# Reviewing a minibinder against a Pasteurellaceae acylphosphatase

A tryptophan on a helix marks this site on a Pasteurellaceae acylphosphatase, with other aromatic residues and a glycine-rich loop nearby. The binder was a 68-residue miniprotein with two helices. However plausible, all structures and binding effects here were computed, not measured.

Target sequence: MIAGKFQVYGRVQGVGFRYFTWRQAQKLGVYGTVRNCLDGSVEVIAQGTPEAVAQLSTWLHQGPPSANVERVLQSDIEVRDYPDFRVLHSWD

Starting binder: MTTEEQILALIAENLAVERAFEAALRRPGLSRRERADLERERRAVLRVFERRFSRLERRLMREVYLPR

Backbone model:
Amino acid sequence: MIAGKFQVYGRVQGVGFRYFTWRQAQKLGVYGTVRNCLDGSVEVIAQGTPEAVAQLSTWLHQGPPSANVERVLQSDIEVRDYPDFRVLHSWD
Amino acid sequence: MTTEEQILALIAENLAVERAFEAALRRPGLSRRERADLERERRAVLRVFERRFSRLERRLMREVYLPR
């Protein structure tokens, strides 16, 4: 089990990016969170098998048809106890 | 009429609105003031869409993860 943080830049807010990321996480068995950031980017925390996290990363570089992804910055983070994958709407 | 169907419908509505703003911003002869006004209106509209998305997404999370 590994964990990654993905900062997604582009036209990515208000276009269903969070919802479609949640859909992908359900399909892939990935745990974590997705949220909009004040700078206009989307932050994704993804935890799962190396294979599942890699597949989510590939999808995040493309995004849904409604979005225009320009750049994704990825970093490794500590594994945490995530019981599910959540869409978040503030810095909790 | 499901929450997911409502989110999909809202995405389609937002894309149509965004397309209309893009067309307005492409008009020939658009002054600097007109461009600023359109950009301000676009930001205000996006804030309304963000609140609508947030409400539906919170409802979806409750439906999926909280027992009844």

Each variant was made by swapping binder residues in the best design so far, and was compared with that design.

## 1. E18V and L66G

The binder's Glu18, on its first helix, grazed target Arg11, while Leu66 in its tail had no lasting contact. According to the model, the pair likely enhanced binding, and both swaps were carried forward. Val18 lay lightly against target Arg11, Val15 and Ser66, and Gly66 brushed target Arg86. Binder Glu22 gained a salt bridge to Arg11, so the benefit may have been indirect.

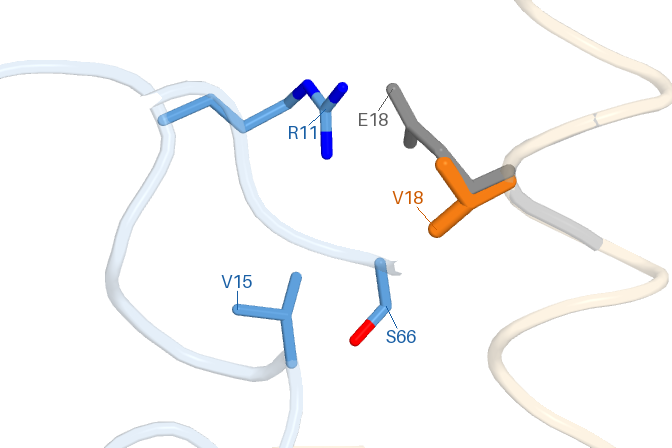
E18V, with the old binder overlaid on the new pose, shows the old side chain in gray, the new in orange, and target Arg11, Val15 and Ser66 in blue. Dashes in these pictures mark polar contacts in a single prediction; the discussion ignores those that don't recur across predictions.

## 2. L8Y and V18N

Binder Leu8 just reached target Tyr19, and binder Val18 skimmed target Arg11, Val15 and Ser66. In the prediction, these swaps made the binder no more or less sticky, and neither was kept. Tyr8 rested on target Tyr19 and Phe20 and hydrogen-bonded to Arg23. Losses elsewhere, including binder Glu22's salt bridge, may have offset this.

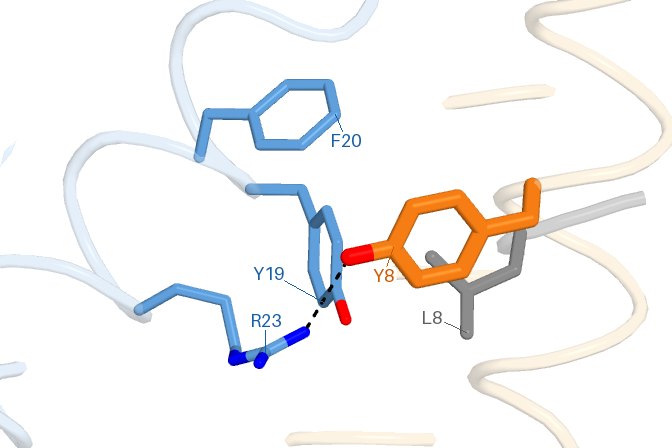
L8Y is shown with target Tyr19, Phe20 and Arg23.

## 3. N14D and R68K

Asn14, on the binder's first helix, hydrogen-bonded to the backbone of target Gly14, and the tail's Arg68 lay near the like-charged target Arg86. The swaps left a far weaker predicted binder and were dropped. The binder adopted a different pose, with neither new residue in steady contact. Aspartate's side chain cannot donate a hydrogen bond as asparagine's does, which may have mattered, though N14D was not tested alone.

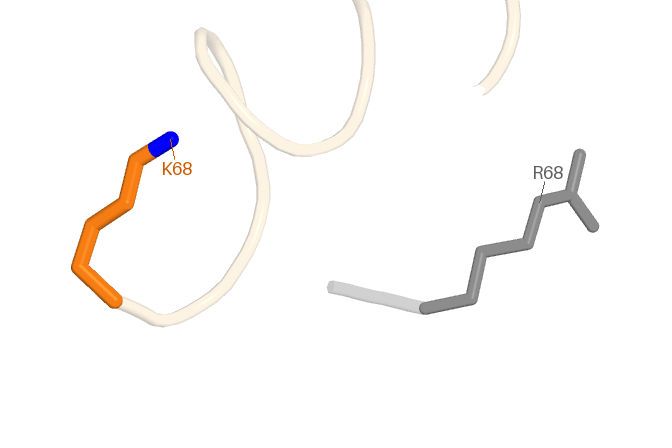
R68K is shown with the old binder overlaid on the new pose and no target residue in drawing range.

## 4. F53Y and Y65N

On the binder's second helix, Phe53 covered target Gly14, Val15 and Gly16. Binder Tyr65 lay against target Asp84, Phe85 and Arg86, hydrogen-bonding to Trp22, Gln26 and the Phe85 backbone. This variant's computed affinity fell sharply, and it was set aside. The pose shifted, Tyr53 moved to target Arg18, Tyr19, Val87 and His89, and Asn65 only grazed Asp84. Disrupted packing at either position could explain the fall.

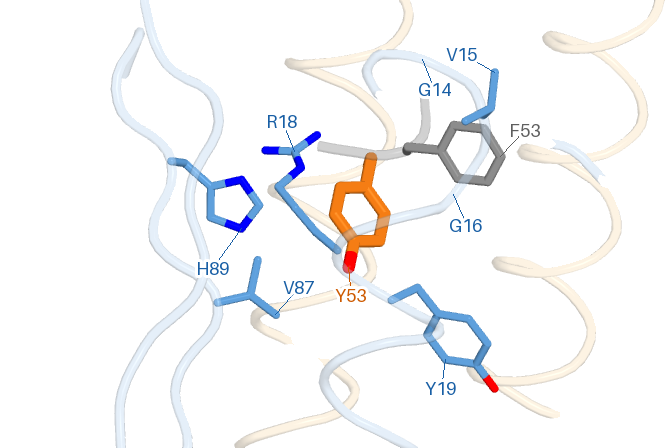
F53Y is shown with target Gly14, Val15, Gly16, Arg18, Tyr19, Val87 and His89.

## 5. N14Q and S54D

Binder Asn14 hydrogen-bonded to target Gly14, and binder Ser54 to target Arg18. Bearing these swaps, the binder was expected to bind less strongly, so neither was retained. Gln14 preserved the backbone bond, while Asp54 leaned on target His89 instead of bonding to Arg18. The longer amide or the missing serine bond may have been responsible.

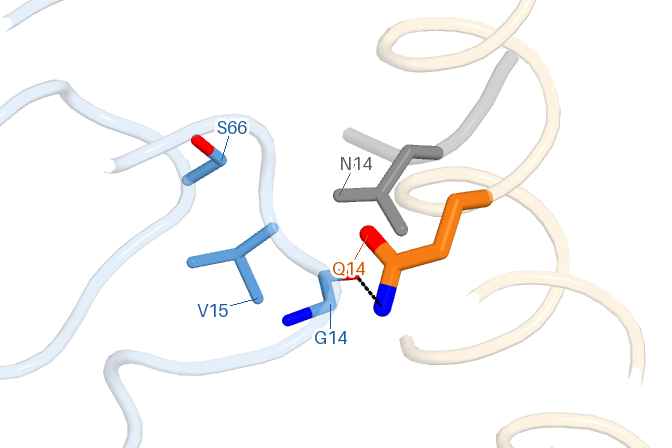
N14Q is shown with target Gly14, Val15 and Ser66.

## 6. E22Q and S54R

Binder Glu22 formed a salt bridge with target Arg11, and binder Ser54 bonded to target Arg18. The model suggested little effect on binding, and the best design so far stood. Gln22 had no stable partner, and Arg54 rested on target His89. Both original interactions therefore looked dispensable.

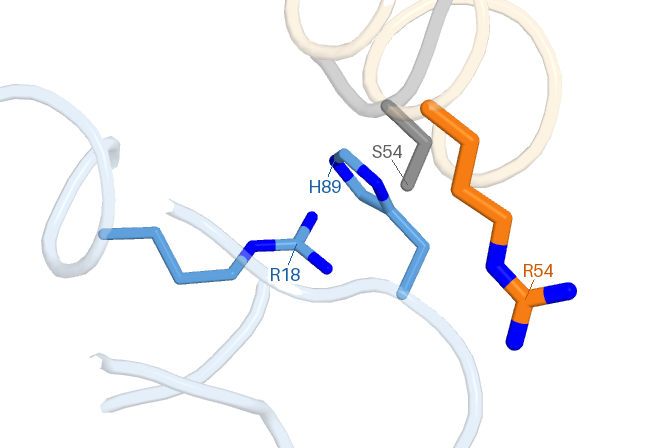
S54R is shown with target Arg18 and His89.

## 7. E4L and R58H

Binder Glu4 lay against target Tyr19, hydrogen-bonded to it and formed a salt bridge with Arg23. Binder Arg58 rested on target His89. The swaps left a weaker binder in the model and were discarded. The pose changed, and neither new residue held a contact. Leucine cannot supply glutamate's polar bonds, a plausible cause that was not isolated.

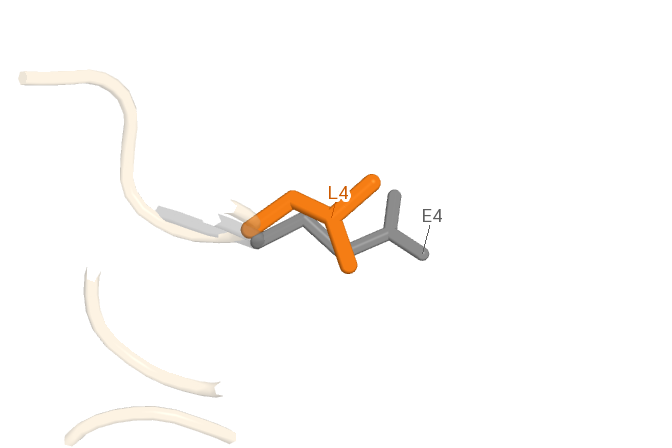
E4L is shown with the old binder overlaid on the new pose and no target residue in drawing range.

## 8. E4M and Y65I

Binder Glu4 engaged target Tyr19 and Arg23, while binder Tyr65 spanned the patch between target Trp22 and Arg86. Predicted affinity decreased, and the variant was dropped. The binder sat differently, with Met4 and Ile65 both disengaged. Hydrophobic character alone apparently could not replace this combination of acid and ring.

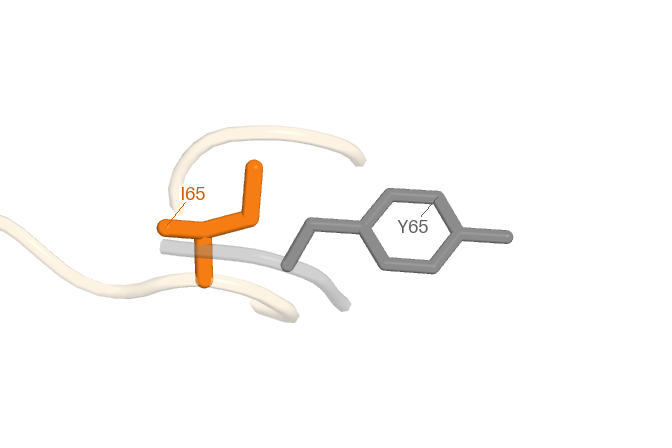
Y65I is shown with the old binder overlaid on the new pose and no target residue in drawing range.

## 9. Y65F

Binder Tyr65 combined ring packing with hydrogen bonds to target Trp22, Gln26 and the Phe85 backbone. With Y65F, modelled binding strength was about unchanged, and tyrosine stayed. Phe65 lost those bonds but still lay against target Asp84 and Arg86. This single swap suggested that the ring mattered more than its hydroxyl.

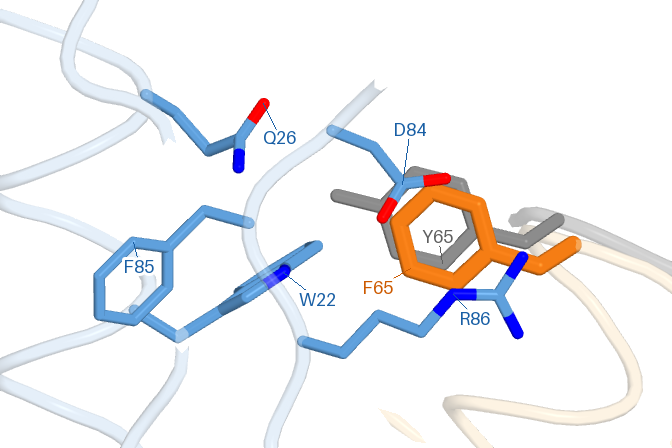
Y65F is shown with target Trp22, Gln26, Asp84, Phe85 and Arg86.

## 10. L46H and R58Q

Binder Leu46 sat against target Arg11 and Val15, and binder Arg58 against target His89. By the model's account, the pair likely made little difference to binding, and it was not adopted. His46 hydrogen-bonded to target Gln13, while Gln58 kept the His89 contact and bonded to the target's Val87 backbone. New polar bonds may have balanced lost packing.

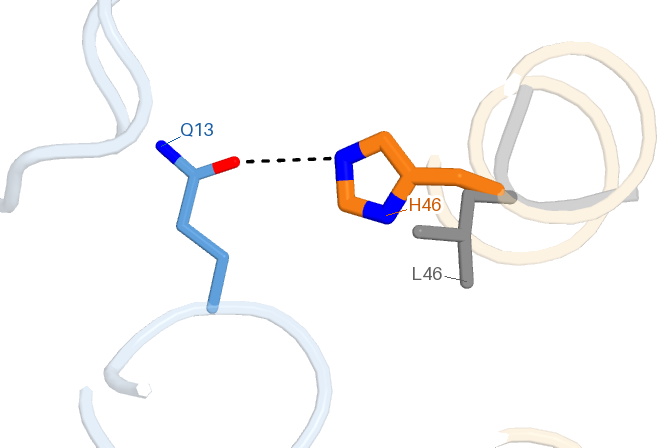
L46H is shown with target Gln13, the old binder overlaid on the new pose.

## 11. R19G and E50A

Binder Arg19 brushed target Pro65. Binder Glu50 made a salt bridge to target Arg18 and a hydrogen bond to Asn36. As computed, the swaps left the binder about as sticky as before, and neither was kept. Gly19 had no regular contact, and Ala50 only skimmed target Gly14 and Arg18. Either glutamate's bonds brought little net benefit, or new contacts, such as binder Phe49 on Gly14, compensated.

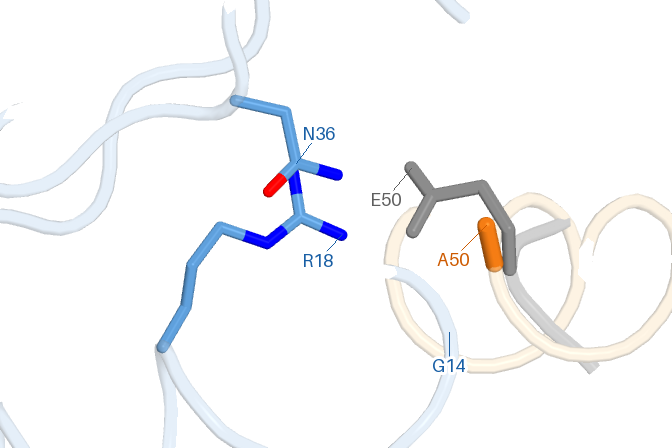
E50A is shown with target Gly14, Arg18 and Asn36.

## 12. L8F and E57Q

Binder Leu8 grazed target Tyr19. Binder Glu57 lay against target Arg18 and Val87, forming a salt bridge with the former and a hydrogen bond with His89. The result was a weaker predicted binder, which was set aside. Phe8 met target Phe20, and Gln57 touched Val87 and His89 without either polar bond. Since an aromatic residue had been tolerated at position 8, the lost charge seemed the likelier cause.

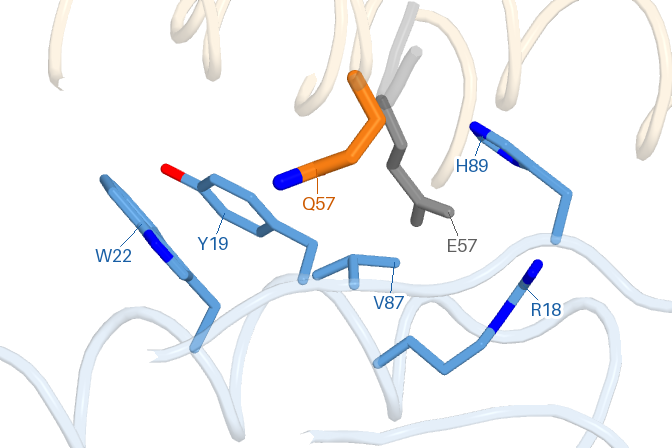
E57Q is shown with target Arg18, Tyr19, Trp22, Val87 and His89.

## 13. E50D

This swap shortened binder Glu50, the partner of target Arg18 and Asn36, by one carbon. Computed affinity increased, making this the best design so far. Asp50 retained both polar interactions and also settled against target Gly14. As alanine had been tolerated here, the gain probably reflected how well the shorter acid fitted beside the loop, rather than charge alone.

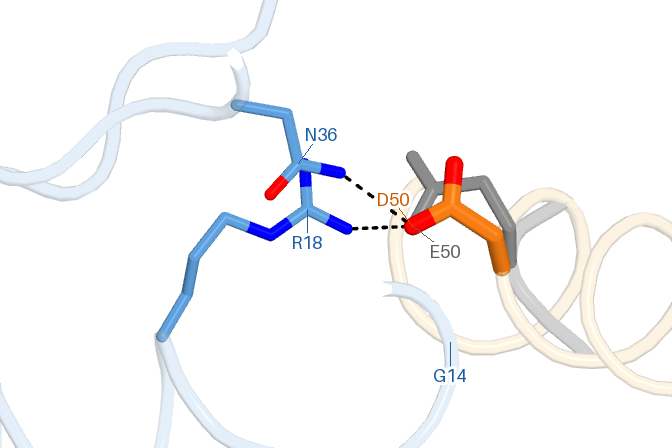
E50D is shown with target Gly14, Arg18 and Asn36.

## 14. Y65E and R68Y

Binder Tyr65 occupied the patch of target Trp22, Gln26 and Asp84 through Arg86, and binder Arg68 just reached Arg86. Carrying both swaps, the binder was predicted to bind far less strongly, and they were dropped. Glu65 formed a salt bridge with Arg86 but also sat near the negative Asp84, while Tyr68 found no lasting partner. Losing the ring and adding repulsion probably outweighed the new bridge.

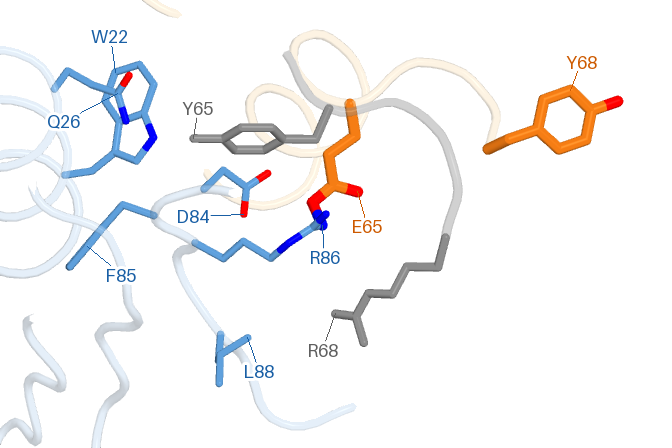
Y65E and R68Y are shown with target Trp22, Gln26, Asp84, Phe85, Arg86 and Leu88.

## 15. N14H and L15R

Binder Asn14 bonded to the target's Gly14 backbone, and binder Leu15 covered target Pro65 and Ser66. The model indicated greatly diminished binding, so neither swap was retained. His14 kept the bond and pressed against target Gly14 and Val15, whereas Arg15 scarcely reached leucine's former partners. Extra bulk at the loop, lost hydrophobic packing or both may have been costly.

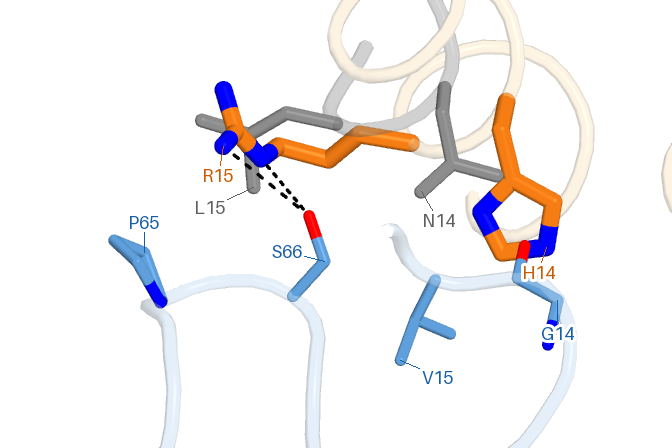
N14H and L15R are shown with target Gly14, Val15, Pro65 and Ser66.

## 16. I7V and I11A

The binder's Ile7 and Ile11 both rested on target Tyr19, and Ile11 also met target Phe20. In the prediction, the pair made the binder stickier, and both swaps were carried forward. Val7 stayed on Tyr19 and Ala11 on Phe20. Binder Leu8 now reached Phe20, and binder Asp50 bonded to the target's Gly14 backbone. Smaller side chains may have let the helices seat better, though neither swap could be credited alone.

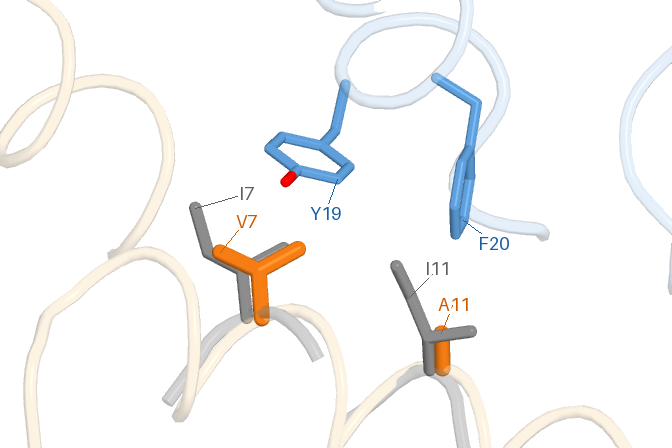
I7V and I11A are shown with target Tyr19 and Phe20.

## 17. E22K and L46N

Binder Glu22 paired with target Arg11, and binder Leu46 lay across target Arg11, Gly14 and Val15. The swaps left a roughly equal binder in the model and were not adopted. Lys22 made no steady contact, and Asn46 bonded to the backbone of target Gln13. Again the salt bridge seemed optional, and position 46 appeared able to trade packing for a hydrogen bond.

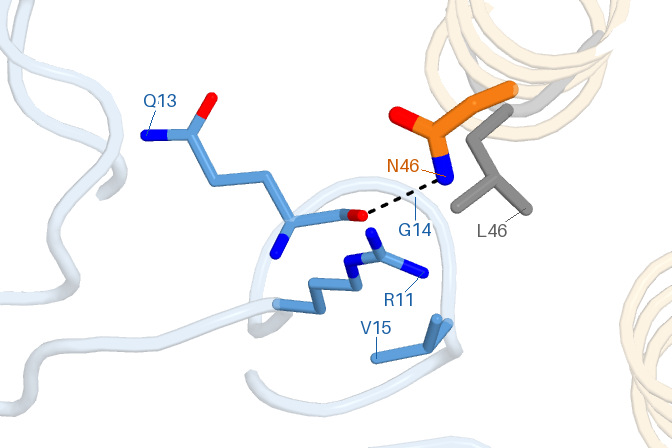
L46N is shown with target Arg11, Gln13, Gly14 and Val15.

## 18. N14R

Binder Asn14 now hydrogen-bonded to both target Ser66 and the Gly14 backbone. The N14R variant's predicted affinity dropped steeply, and asparagine stayed. No reliable pose emerged, so contacts could not explain the result. A long, charged side chain may simply not fit here, consistent with the poorer showing of every variant that replaced Asn14.

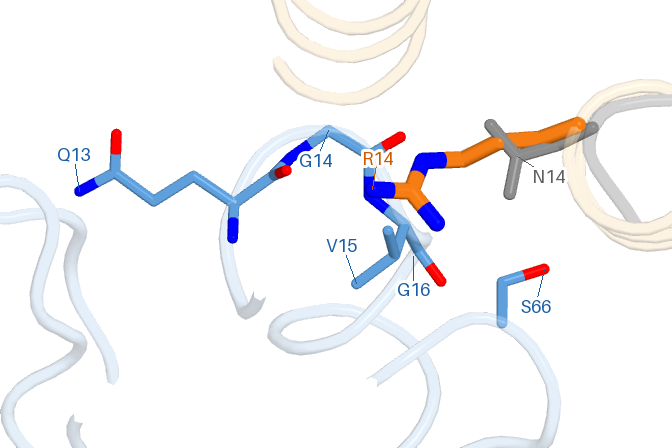
N14R is shown overlaid on the earlier design's pose, with target Gln13, Gly14, Val15, Gly16 and Ser66.

## The best design and what the target wants

Variant 16 was the best overall, combining I7V, I11A, E18V, E50D and L66G. It was predicted to bind far better than the start, and its interface was modelled with confidence.

Final binder: MTTEEQVLALAAENLAVVRAFEAALRRPGLSRRERADLERERRAVLRVFDRRFSRLERRLMREVYGPR

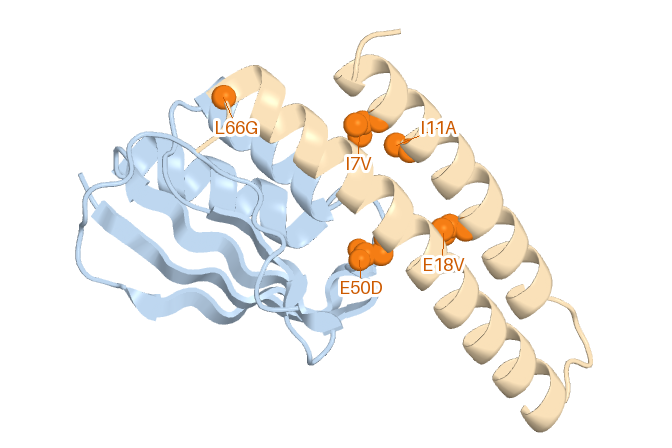
The final complex shows the target in pale blue, the binder in pale orange, and side chains that differ from the start as orange spheres.

At the target's Gly14 loop and neighboring Pro65 and Ser66, the predictions favored a compact amide at binder position 14, the clearest preference isolated by a single swap alongside the short acid at 50. Paired swaps also supported keeping the binder's hydrophobic Leu15 and Phe53 there. Target Arg18 was best served by binder Asp50 and Glu57, and target Tyr19 and Arg23 by binder Glu4.

Over target Tyr19 and Phe20, the predictions favored small hydrophobic residues at binder positions 7 and 11 together. Near target Trp22 and Arg86, they favored an aromatic ring at 65, with or without a hydroxyl. Binder Leu60, Met61 and Val64 also covered Trp22 but were never varied, while positions 22 and 46 tolerated quite different side chains.

The predictions argued against bulk or charge at binder position 14 and, on evidence from paired swaps, against removing the ring at 65 or the acids at 4 and 57.